Q: Which surface of the target, a ComEA family DNA-binding protein from Chromohalobacter, does this antibody Fv cover?

A: Mainly a histidine-bearing loop and a nearby acidic helix, with the loop that follows it. All structures and outcomes here are computed, not measured.

Q: The target sequence is MSVVESTGSKSAGSECVNINKATLKRLDELPHIGPARAEAVINARPYQGVEGLTRVSGIGPSRLEDIKASGMVCSL

The starting design is VH: EVQLVESGPALVKPTQTLTLTCSFSGFSLNAPRTLVSWIRQPPGKALEWLALINLGSKPDYITYSSSLKTRLTISKDTSKSQVVLTMTNMDPVDTATYYCARTTVGKSIRHEYFDLWGRGTLVTVSS VL: QPVLTQPPSASGTPGQRVTISCSGSSSNIGSNGVSWYQQVPGTAPKLLIYGNSNRPSGVPDRFSGSKSATSASLAISGLQSEDEADYYCAARDGSGSNPGVFGGGTKLTVL

Modelled complex:
Amino acid sequence: MSVVESTGSKSAGSECVNINKATLKRLDELPHIGPARAEAVINARPYQGVEGLTRVSGIGPSRLEDIKASGMVCSL
Amino acid sequence: EVQLVESGPALVKPTQTLTLTCSFSGFSLNAPRTLVSWIRQPPGKALEWLALINLGSKPDYITYSSSLKTRLTISKDTSKSQVVLTMTNMDPVDTATYYCARTTVGKSIRHEYFDLWGRGTLVTVSS
Amino acid sequence: QPVLTQPPSASGTPGQRVTISCSGSSSNIGSNGVSWYQQVPGTAPKLLIYGNSNRPSGVPDRFSGSKSATSASLAISGLQSEDEADYYCAARDGSGSNPGVFGGGTKLTVL
Repeated sequence: MSVVESTGSKSAGSECVNINKATLKRLDELPHIGPARAEAVINARPYQGVEGLTRVSGIGPSRLEDIKASGMVCSL
Repeated sequence: EVQLVESGPALVKPTQTLTLTCSFSGFSLNAPRTLVSWIRQPPGKALEWLALINLGSKPDYITYSSSLKTRLTISKDTSKSQVVLTMTNMDPVDTATYYCARTTVGKSIRHEYFDLWGRGTLVTVSS
Repeated sequence: QPVLTQPPSASGTPGQRVTISCSGSSSNIGSNGVSWYQQVPGTAPKLLIYGNSNRPSGVPDRFSGSKSATSASLAISGLQSEDEADYYCAARDGSGSNPGVFGGGTKLTVL
């Protein structure tokens, strides 16, 4: 896991949710992701792209589409 | 106080381009699952959704009504808490009250809903 | 696919219960949540129901929503004169690109 990302110069960059780095609280803000599923997202890290979220139980193509359409997730 | 306020011209001539501004306040640009939409209503007729955009300094996420996509452009100015809609080639049938609305994406159920509306601004398209 | 269909009008007397239907298809109402809006003439719409049956804070519990298959219903119990308004249902378009396809609206008259 990258320790320092960039975040400093891109302090505004943390406004989007990075599925590889975001806290459980931030993940819980996404559609279809409550506390238990947020833990499952963390446990399945790392992701090479947002499509990898379908490895998490309960996140199929339709729910992934909704997560993307929230406009909250960073590009990986 | 949470609010959205539409502004723009009350009268536009056919073929001109309409520019409307939605100024909003009282809620965070990073509120979860929150976007802003434009919706219009011709006099005496039903509501019609036009476009939406996400808020804050995030990369833009934008969706347009498929029937009007070629005439619409939506953008945001995060520093001013504004969303701007531009609609080209206006026609008398585009006469309507134009609303901006806070849009929430469902947490558990698949849908979007419009939980706070501006007062609307009437735009008349007439020669 | 037809848009969401609502009766153009409905009426009731104070104290009665009135229901307003919203008919759609498997691709819109059948697969997606439904929201309902009240619009008092001359004013902006106001959200009454989201997620089929949830009321936002400030909406009286005499307003309720339900969904069965490809149809949704708004019920107003204990009808009051201030309930006279236009009511719209909305759902996501089956194509997925339109988050708010609205019904044609129902004008409710309180007699």

Numbering is sequential along each chain, with H: for heavy, L: for light and no prefix for the target.

The first mutant combines H:arginine 33 to leucine, H:tyrosine 61 to arginine, H:serine 108 to leucine and L:arginine 92 to glutamate. The originals respectively touch Glu29 and Pro31, rest on Ala69 and Gly71, graze His32, and pair with Asp66. Is predicted binding more or less avid than for the baseline, our best design so far?

A: Far less avid, with no reliable pose. Placing glutamate near Asp66 may cause repulsion, but any of the four could contribute.

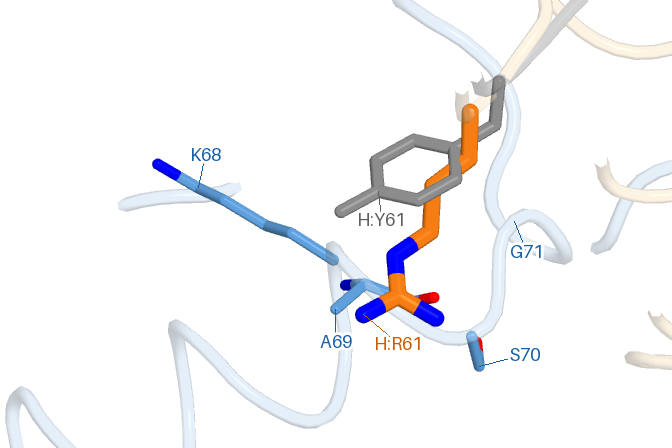
H:tyrosine 61 to arginine near Lys68 through Gly71, with the old side chain gray, the new orange and the target blue. Throughout, dashed lines are the polar contacts of just the one model drawn; the description keeps to bonds found in a majority of the models.

Q: H:serine 57 to aspartate changes a residue whose backbone hydrogen-bonds to Glu15. Would predicted binding suffer?

A: No, it improves, making this the baseline. H:Asp57 adds a backbone-to-backbone bond and packs against Glu15, which seemingly outweighs a salt bridge lost between H:Arg110 and Glu65.

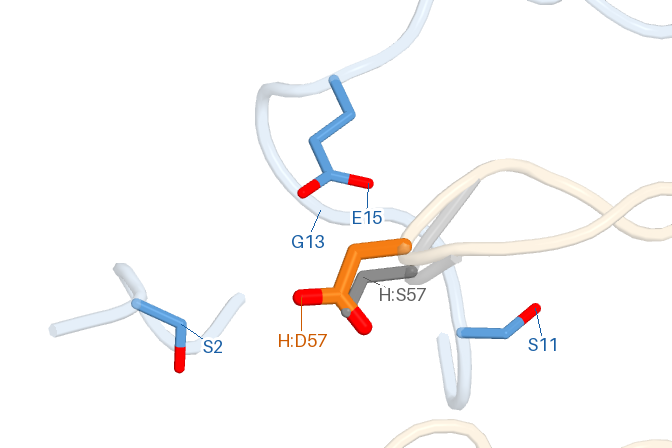
H:serine 57 to aspartate near Gly13 and Glu15.

Q: H:aspartate 60 to glutamate alters a residue without lasting target contact. Does computed binding stay the same?

A: No, it falls sharply, and no dependable pose emerges. The contacts do not explain why.

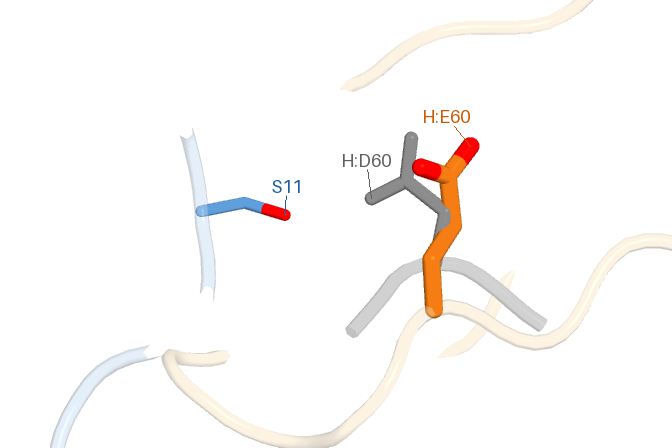
H:aspartate 60 to glutamate near Ser11.

Q: H:lysine 58 to tryptophan replaces a side chain lying against Glu15 and Cys16. Which way does predicted binding move?

A: Steeply downward. Tryptophan keeps both contacts and adds Met72, so touching more of the target is no guarantee, and the cause is unclear.

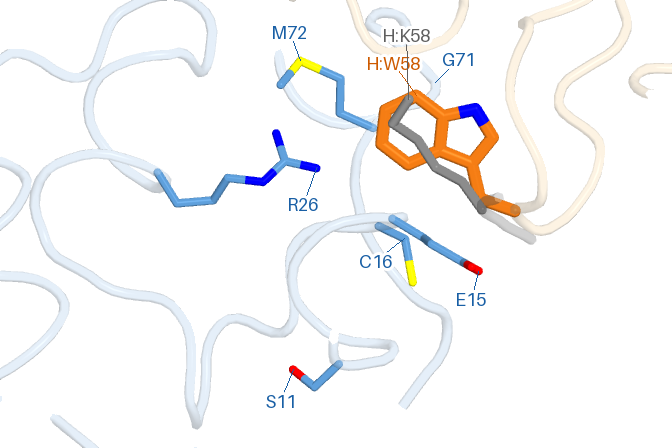
H:lysine 58 to tryptophan beside Glu15, Cys16 and Met72.

Q: Next come H:leucine 29 to methionine, H:aspartate 57 to serine, H:glutamate 112 to tyrosine and L:arginine 92 to leucine. H:Leu29 has no steady contact, H:Asp57 holds Glu15, H:Glu112 grazes Ala69, and L:Arg92 pairs with Asp66. Would this mutant outcompete the baseline?

A: The prediction says yes, and it becomes the baseline. H:Tyr112 hydrogen-bonds to Asp66 and packs on it and Ala69. H:Ser57 brushes Gly71 and Val73, while H:Met29 and L:Leu92 make no steady contact. The pose shifts: H:Arg33 trades its bond to Glu29 for one to Ser70, and H:Tyr61 bonds to Glu65. Replacing an acid with a hydrogen-bond donor beside an acidic helix plausibly helps, though no mutation is isolated.

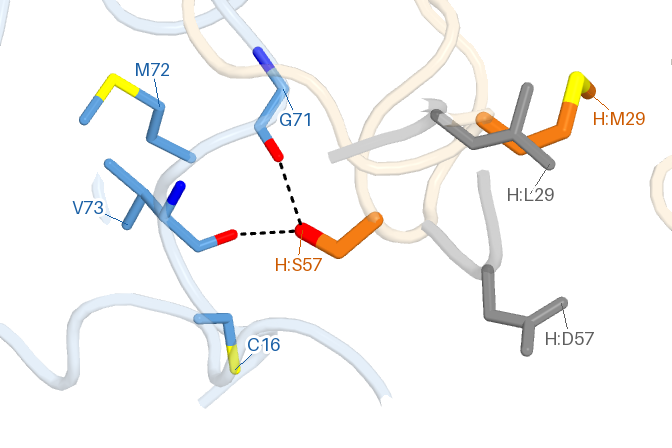
H:aspartate 57 to serine and H:leucine 29 to methionine, with Cys16, Gly71, Met72 and Val73.

Q: Consider H:serine 108 to aspartate with L:glycine 100 to leucine. The serine grazes His32, and the glycine has no regular partner. How does this fare in the model?

A: Better, and both are carried forward. Neither gains a contact itself, but H:Asn54 now bonds to the Lys68 backbone and packs on Ala69, while H:Tyr61 settles against Glu65. The benefit may be indirect, through loop positioning.

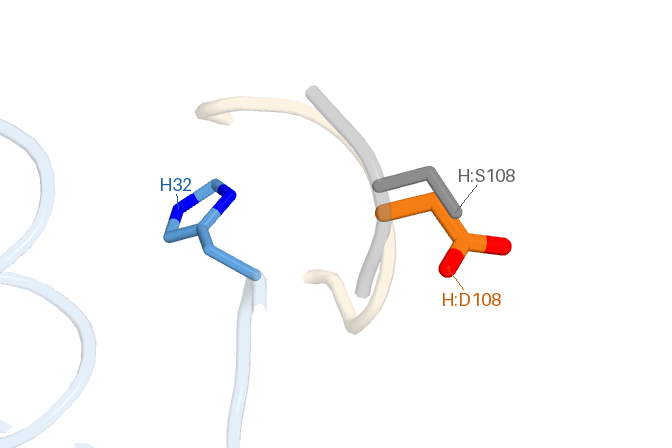
H:serine 108 to aspartate beside His32.

Q: Now take H:asparagine 54 to threonine, H:serine 57 to aspartate, H:arginine 110 to asparagine and L:serine 95 to aspartate. The first three hold Lys68 and Ala69, Gly71, and Ser62 and Asp66, respectively; the last has no partner. Is predicted binding more or less avid?

A: Much less avid, without a trustworthy pose. Losing the arginine's salt bridge is a plausible cause. H:Asp57 helped earlier, but in a different pose and without these companions.

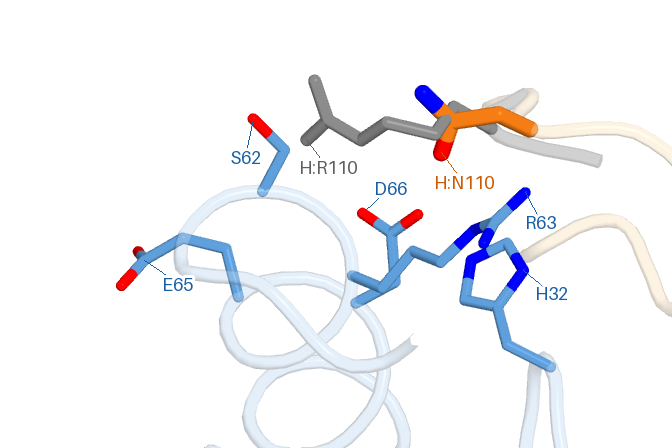
H:arginine 110 to asparagine near Ser62, Glu65 and Asp66.

Q: H:serine 28 to glycine accompanies H:tyrosine 112 to phenylalanine. Only the tyrosine has steady contacts, with Asp66 and Ala69. Would binding be expected to suffer?

A: Yes, it would. Phenylalanine keeps Ala69 but loses Asp66, the pose shifts, and H:Ser57 drops a bond to Gly71. This suggests the hydroxyl matters, although the glycine may contribute.

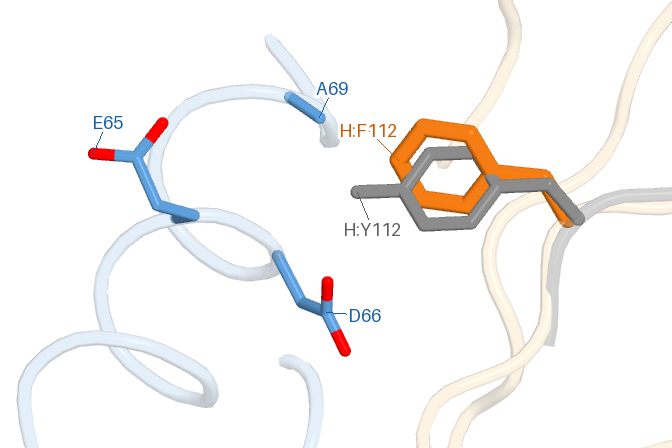
H:tyrosine 112 to phenylalanine beside Glu65, Asp66 and Ala69.

Q: H:Arg110 bonds to the Ser62 backbone and forms a salt bridge with Asp66. With H:arginine 110 to glutamine alone, is predicted binding unchanged?

A: No, it decreases greatly. The binder takes a different pose, with glutamine against Lys21. The acidic helix probably needs the arginine's reach and positive charge.

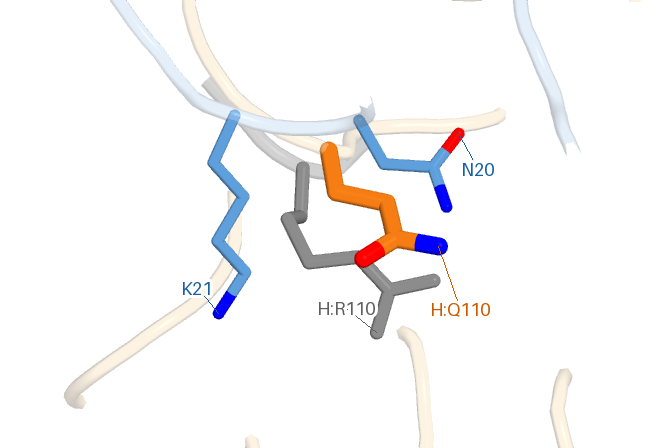
H:arginine 110 to glutamine with Asn20 and Lys21.

Q: Another mutant has H:serine 57 to threonine, H:glycine 106 to tyrosine, H:isoleucine 109 to valine and H:tyrosine 112 to isoleucine. The originals bond to Gly71, graze Pro31, graze His32 and bond to Asp66, respectively. Which direction does computed binding take?

A: Far downward, with no credible pose. Isoleucine cannot supply the tyrosine's hydrogen bond, and bulk in place of glycine may distort the loop.

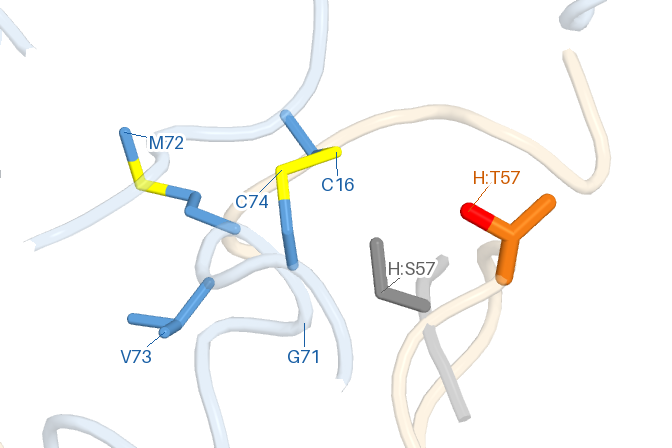
H:serine 57 to threonine near Gly71, Met72 and Val73.

Q: H:leucine 35 to glutamate changes a residue that just reaches Ala69. Would it outcompete the baseline?

A: It is predicted to lose badly, finding no secure pose. A charge is probably costly in this nonpolar spot near an acidic helix.

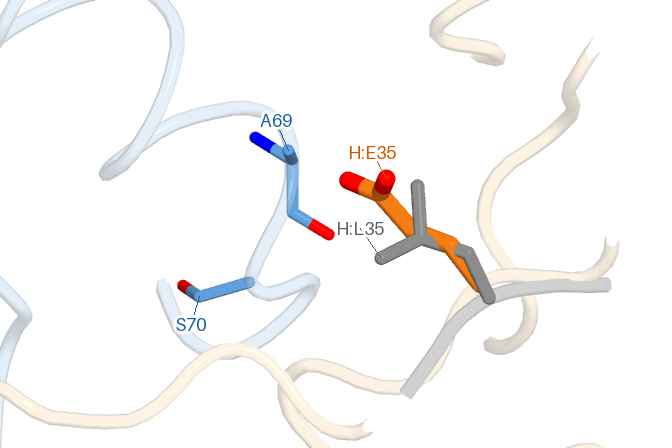
H:leucine 35 to glutamate near Ala69 and Ser70.

Q: H:Lys107 bonds to the backbone of Asp28, Leu30, His32 and Ile33. How does H:lysine 107 to valine fare in the model?

A: Far worse. The binder sits differently, with valine on Ile42. Lysine's charged tip likely suits the cluster of backbone oxygens at Asp28, Leu30 and Ile33, to which a valine side chain cannot bond.

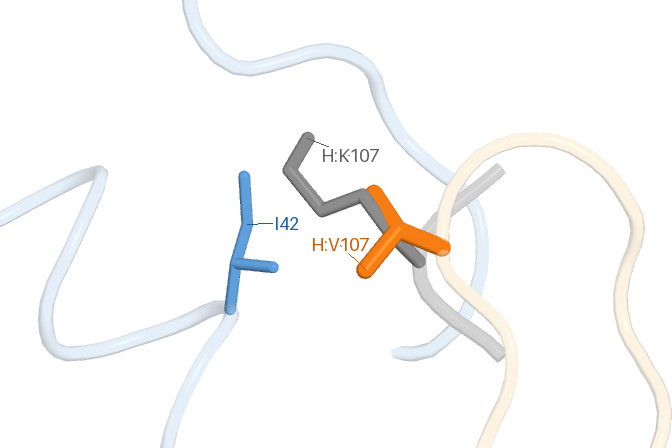
H:lysine 107 to valine with Ile42.

Q: H:alanine 31 to tryptophan and H:isoleucine 109 to histidine replace light contacts with Ser70 and His32, respectively. Is predicted binding more or less avid?

A: Far less avid, and the pose is uncertain. The rings may crowd these margins, though their effects cannot be separated.

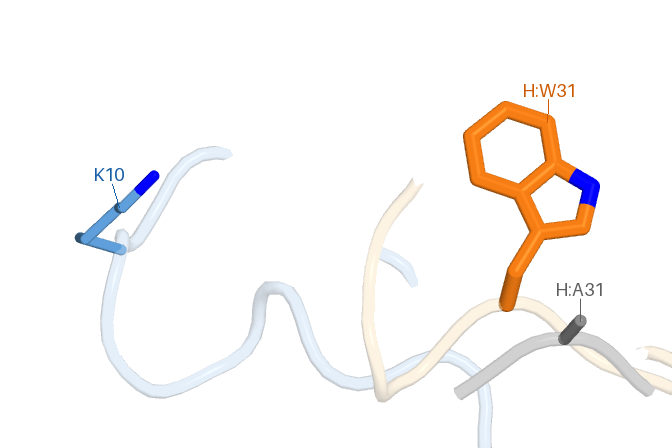
H:alanine 31 to tryptophan with Lys10.

Q: H:leucine 35 to isoleucine revisits the residue skimming Ala69. Would computed binding suffer?

A: Yes, though less than with glutamate. Isoleucine skims Ala69 too, so contacts give no explanation; leucine's shape may matter as well as its nonpolar character.

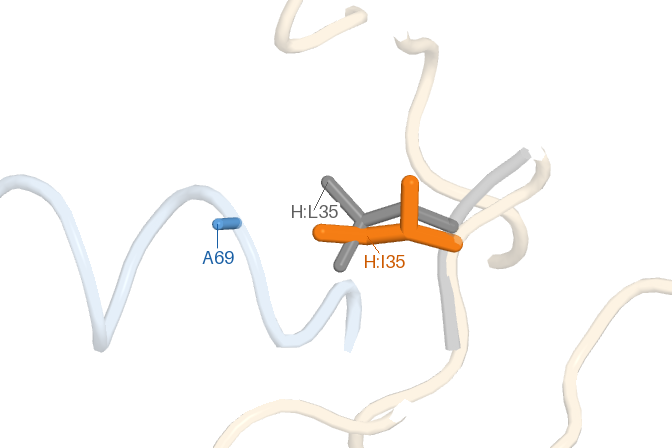
H:leucine 35 to isoleucine beside Ala69.

Q: Take H:asparagine 54 to proline, H:serine 57 to lysine, H:tyrosine 61 to isoleucine and H:tyrosine 112 to tryptophan. The originals hydrogen-bond to Lys68, Gly71, Glu65 and Asp66, respectively. Does predicted binding hold?

A: No, it drops heavily, leaving no convincing pose. Disturbing four hydrogen-bonding residues together probably undoes the grip along the helix.

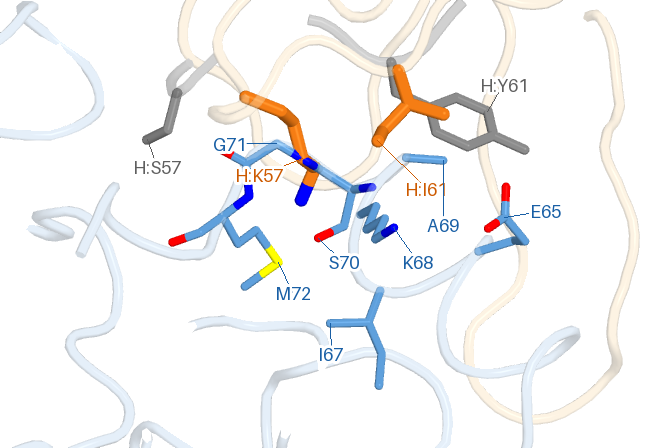
H:tyrosine 61 to isoleucine and H:serine 57 to lysine near Glu65, Lys68, Ala69 and Gly71.

Q: Next are H:leucine 35 to serine, H:tyrosine 61 to lysine, H:arginine 110 to serine and L:serine 95 to alanine. The heavy-chain residues meet Ala69, Glu65 and Asp66, respectively; L:Ser95 has no partner. Which way does predicted binding go?

A: Sharply down, with no settled pose. Losing H:Arg110 might suffice, given the glutamine result.

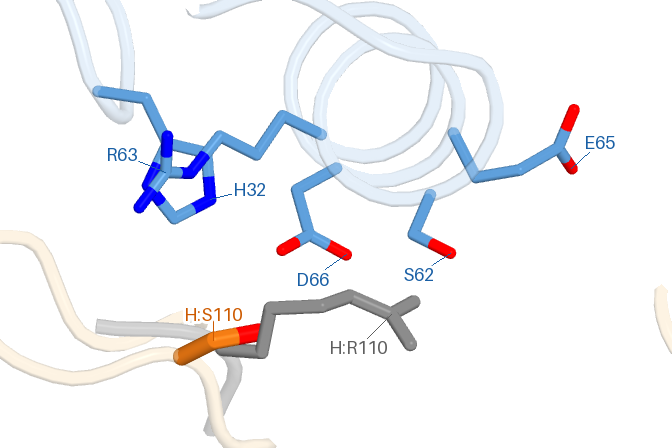
H:arginine 110 to serine near Ser62, Glu65 and Asp66.

Q: Consider H:glycine 56 to aspartate, H:tyrosine 61 to glutamine, H:lysine 107 to valine and H:aspartate 108 to glutamate. The glycine brushes Gly71, the tyrosine holds Glu65, the lysine grips the His32 loop, and the aspartate grazes it. Would this outcompete the baseline?

A: It is expected to lose by a wide margin, lacking a reliable pose. The valine was damaging alone, so we learn little about the rest.

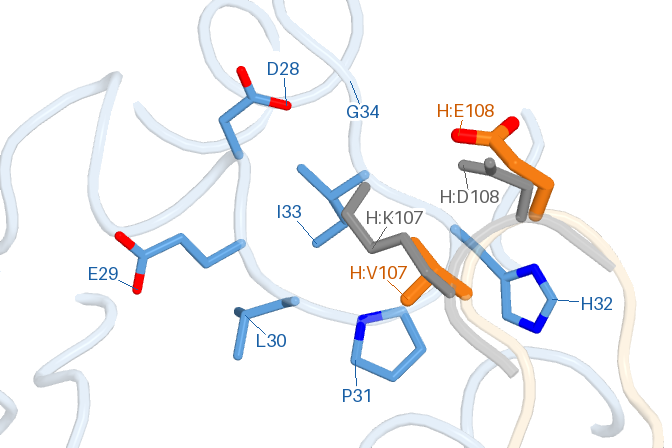
H:lysine 107 to valine and H:aspartate 108 to glutamate beside Asp28 through Gly34.

Q: What about H:leucine 35 to methionine, H:asparagine 54 to aspartate, H:isoleucine 109 to leucine and L:serine 95 to glycine? H:Asn54 bonds to the Lys68 backbone, H:Leu35 and H:Ile109 graze Ala69 and His32, and L:Ser95 has no partner. How does the model rate it?

A: Far worse, with no dependable pose. Aspartate lacks asparagine's hydrogen-bond donor, which may matter, but the blame could be shared.

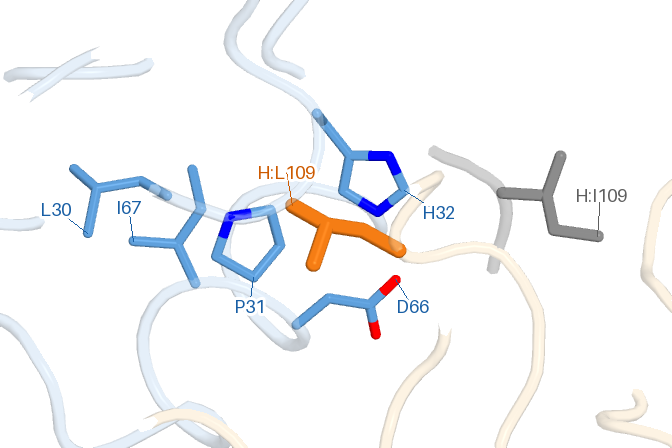
H:isoleucine 109 to leucine near Pro31, His32 and Asp66.

Q: Which design is best overall?

A: The sixth mutant, with a confidently modelled interface and far better predicted binding than the start. It carries H:Met29, H:Asp108, H:Tyr112, L:Leu92 and L:Leu100, with H:Ser57 restored.

Its sequence is VH: EVQLVESGPALVKPTQTLTLTCSFSGFSMNAPRTLVSWIRQPPGKALEWLALINLGSKPDYITYSSSLKTRLTISKDTSKSQVVLTMTNMDPVDTATYYCARTTVGKDIRHYYFDLWGRGTLVTVSS VL: QPVLTQPPSASGTPGQRVTISCSGSSSNIGSNGVSWYQQVPGTAPKLLIYGNSNRPSGVPDRFSGSKSATSASLAISGLQSEDEADYYCAALDGSGSNPLVFGGGTKLTVL

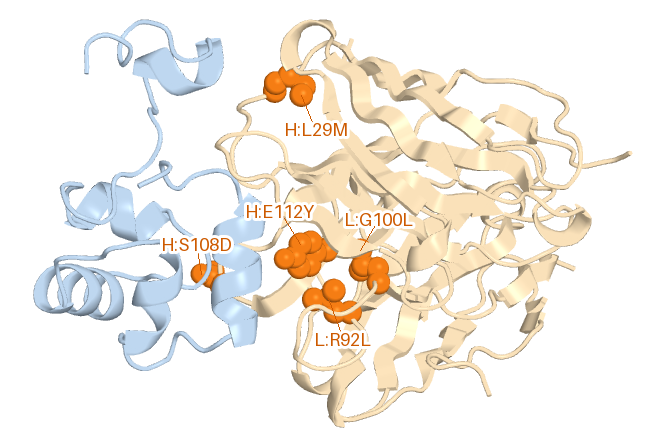
The final complex, with the target pale blue, the binder pale orange and side chains differing from the start as orange spheres.

Q: What does this target want from a binder?

A: The predictions favor two positively charged anchors: H:Lys107 at the backbone oxygens of the His32 loop, and H:Arg110 at Asp66. They also favor tyrosines that both pack and hydrogen-bond along the helix, H:Tyr112 at Asp66 and H:Tyr61 at Glu65, though neither is changed alone. H:Arg33, H:Asn54 and H:Ser57 add bonds to the target backbone from Lys68 to Gly71, while H:Val105 supplies nonpolar packing.

They disfavor neutral replacements for either anchor, charge or altered branching at H:Leu35, tryptophan at H:Lys58, and lengthening H:Asp60, even though it has no steady contact with the target.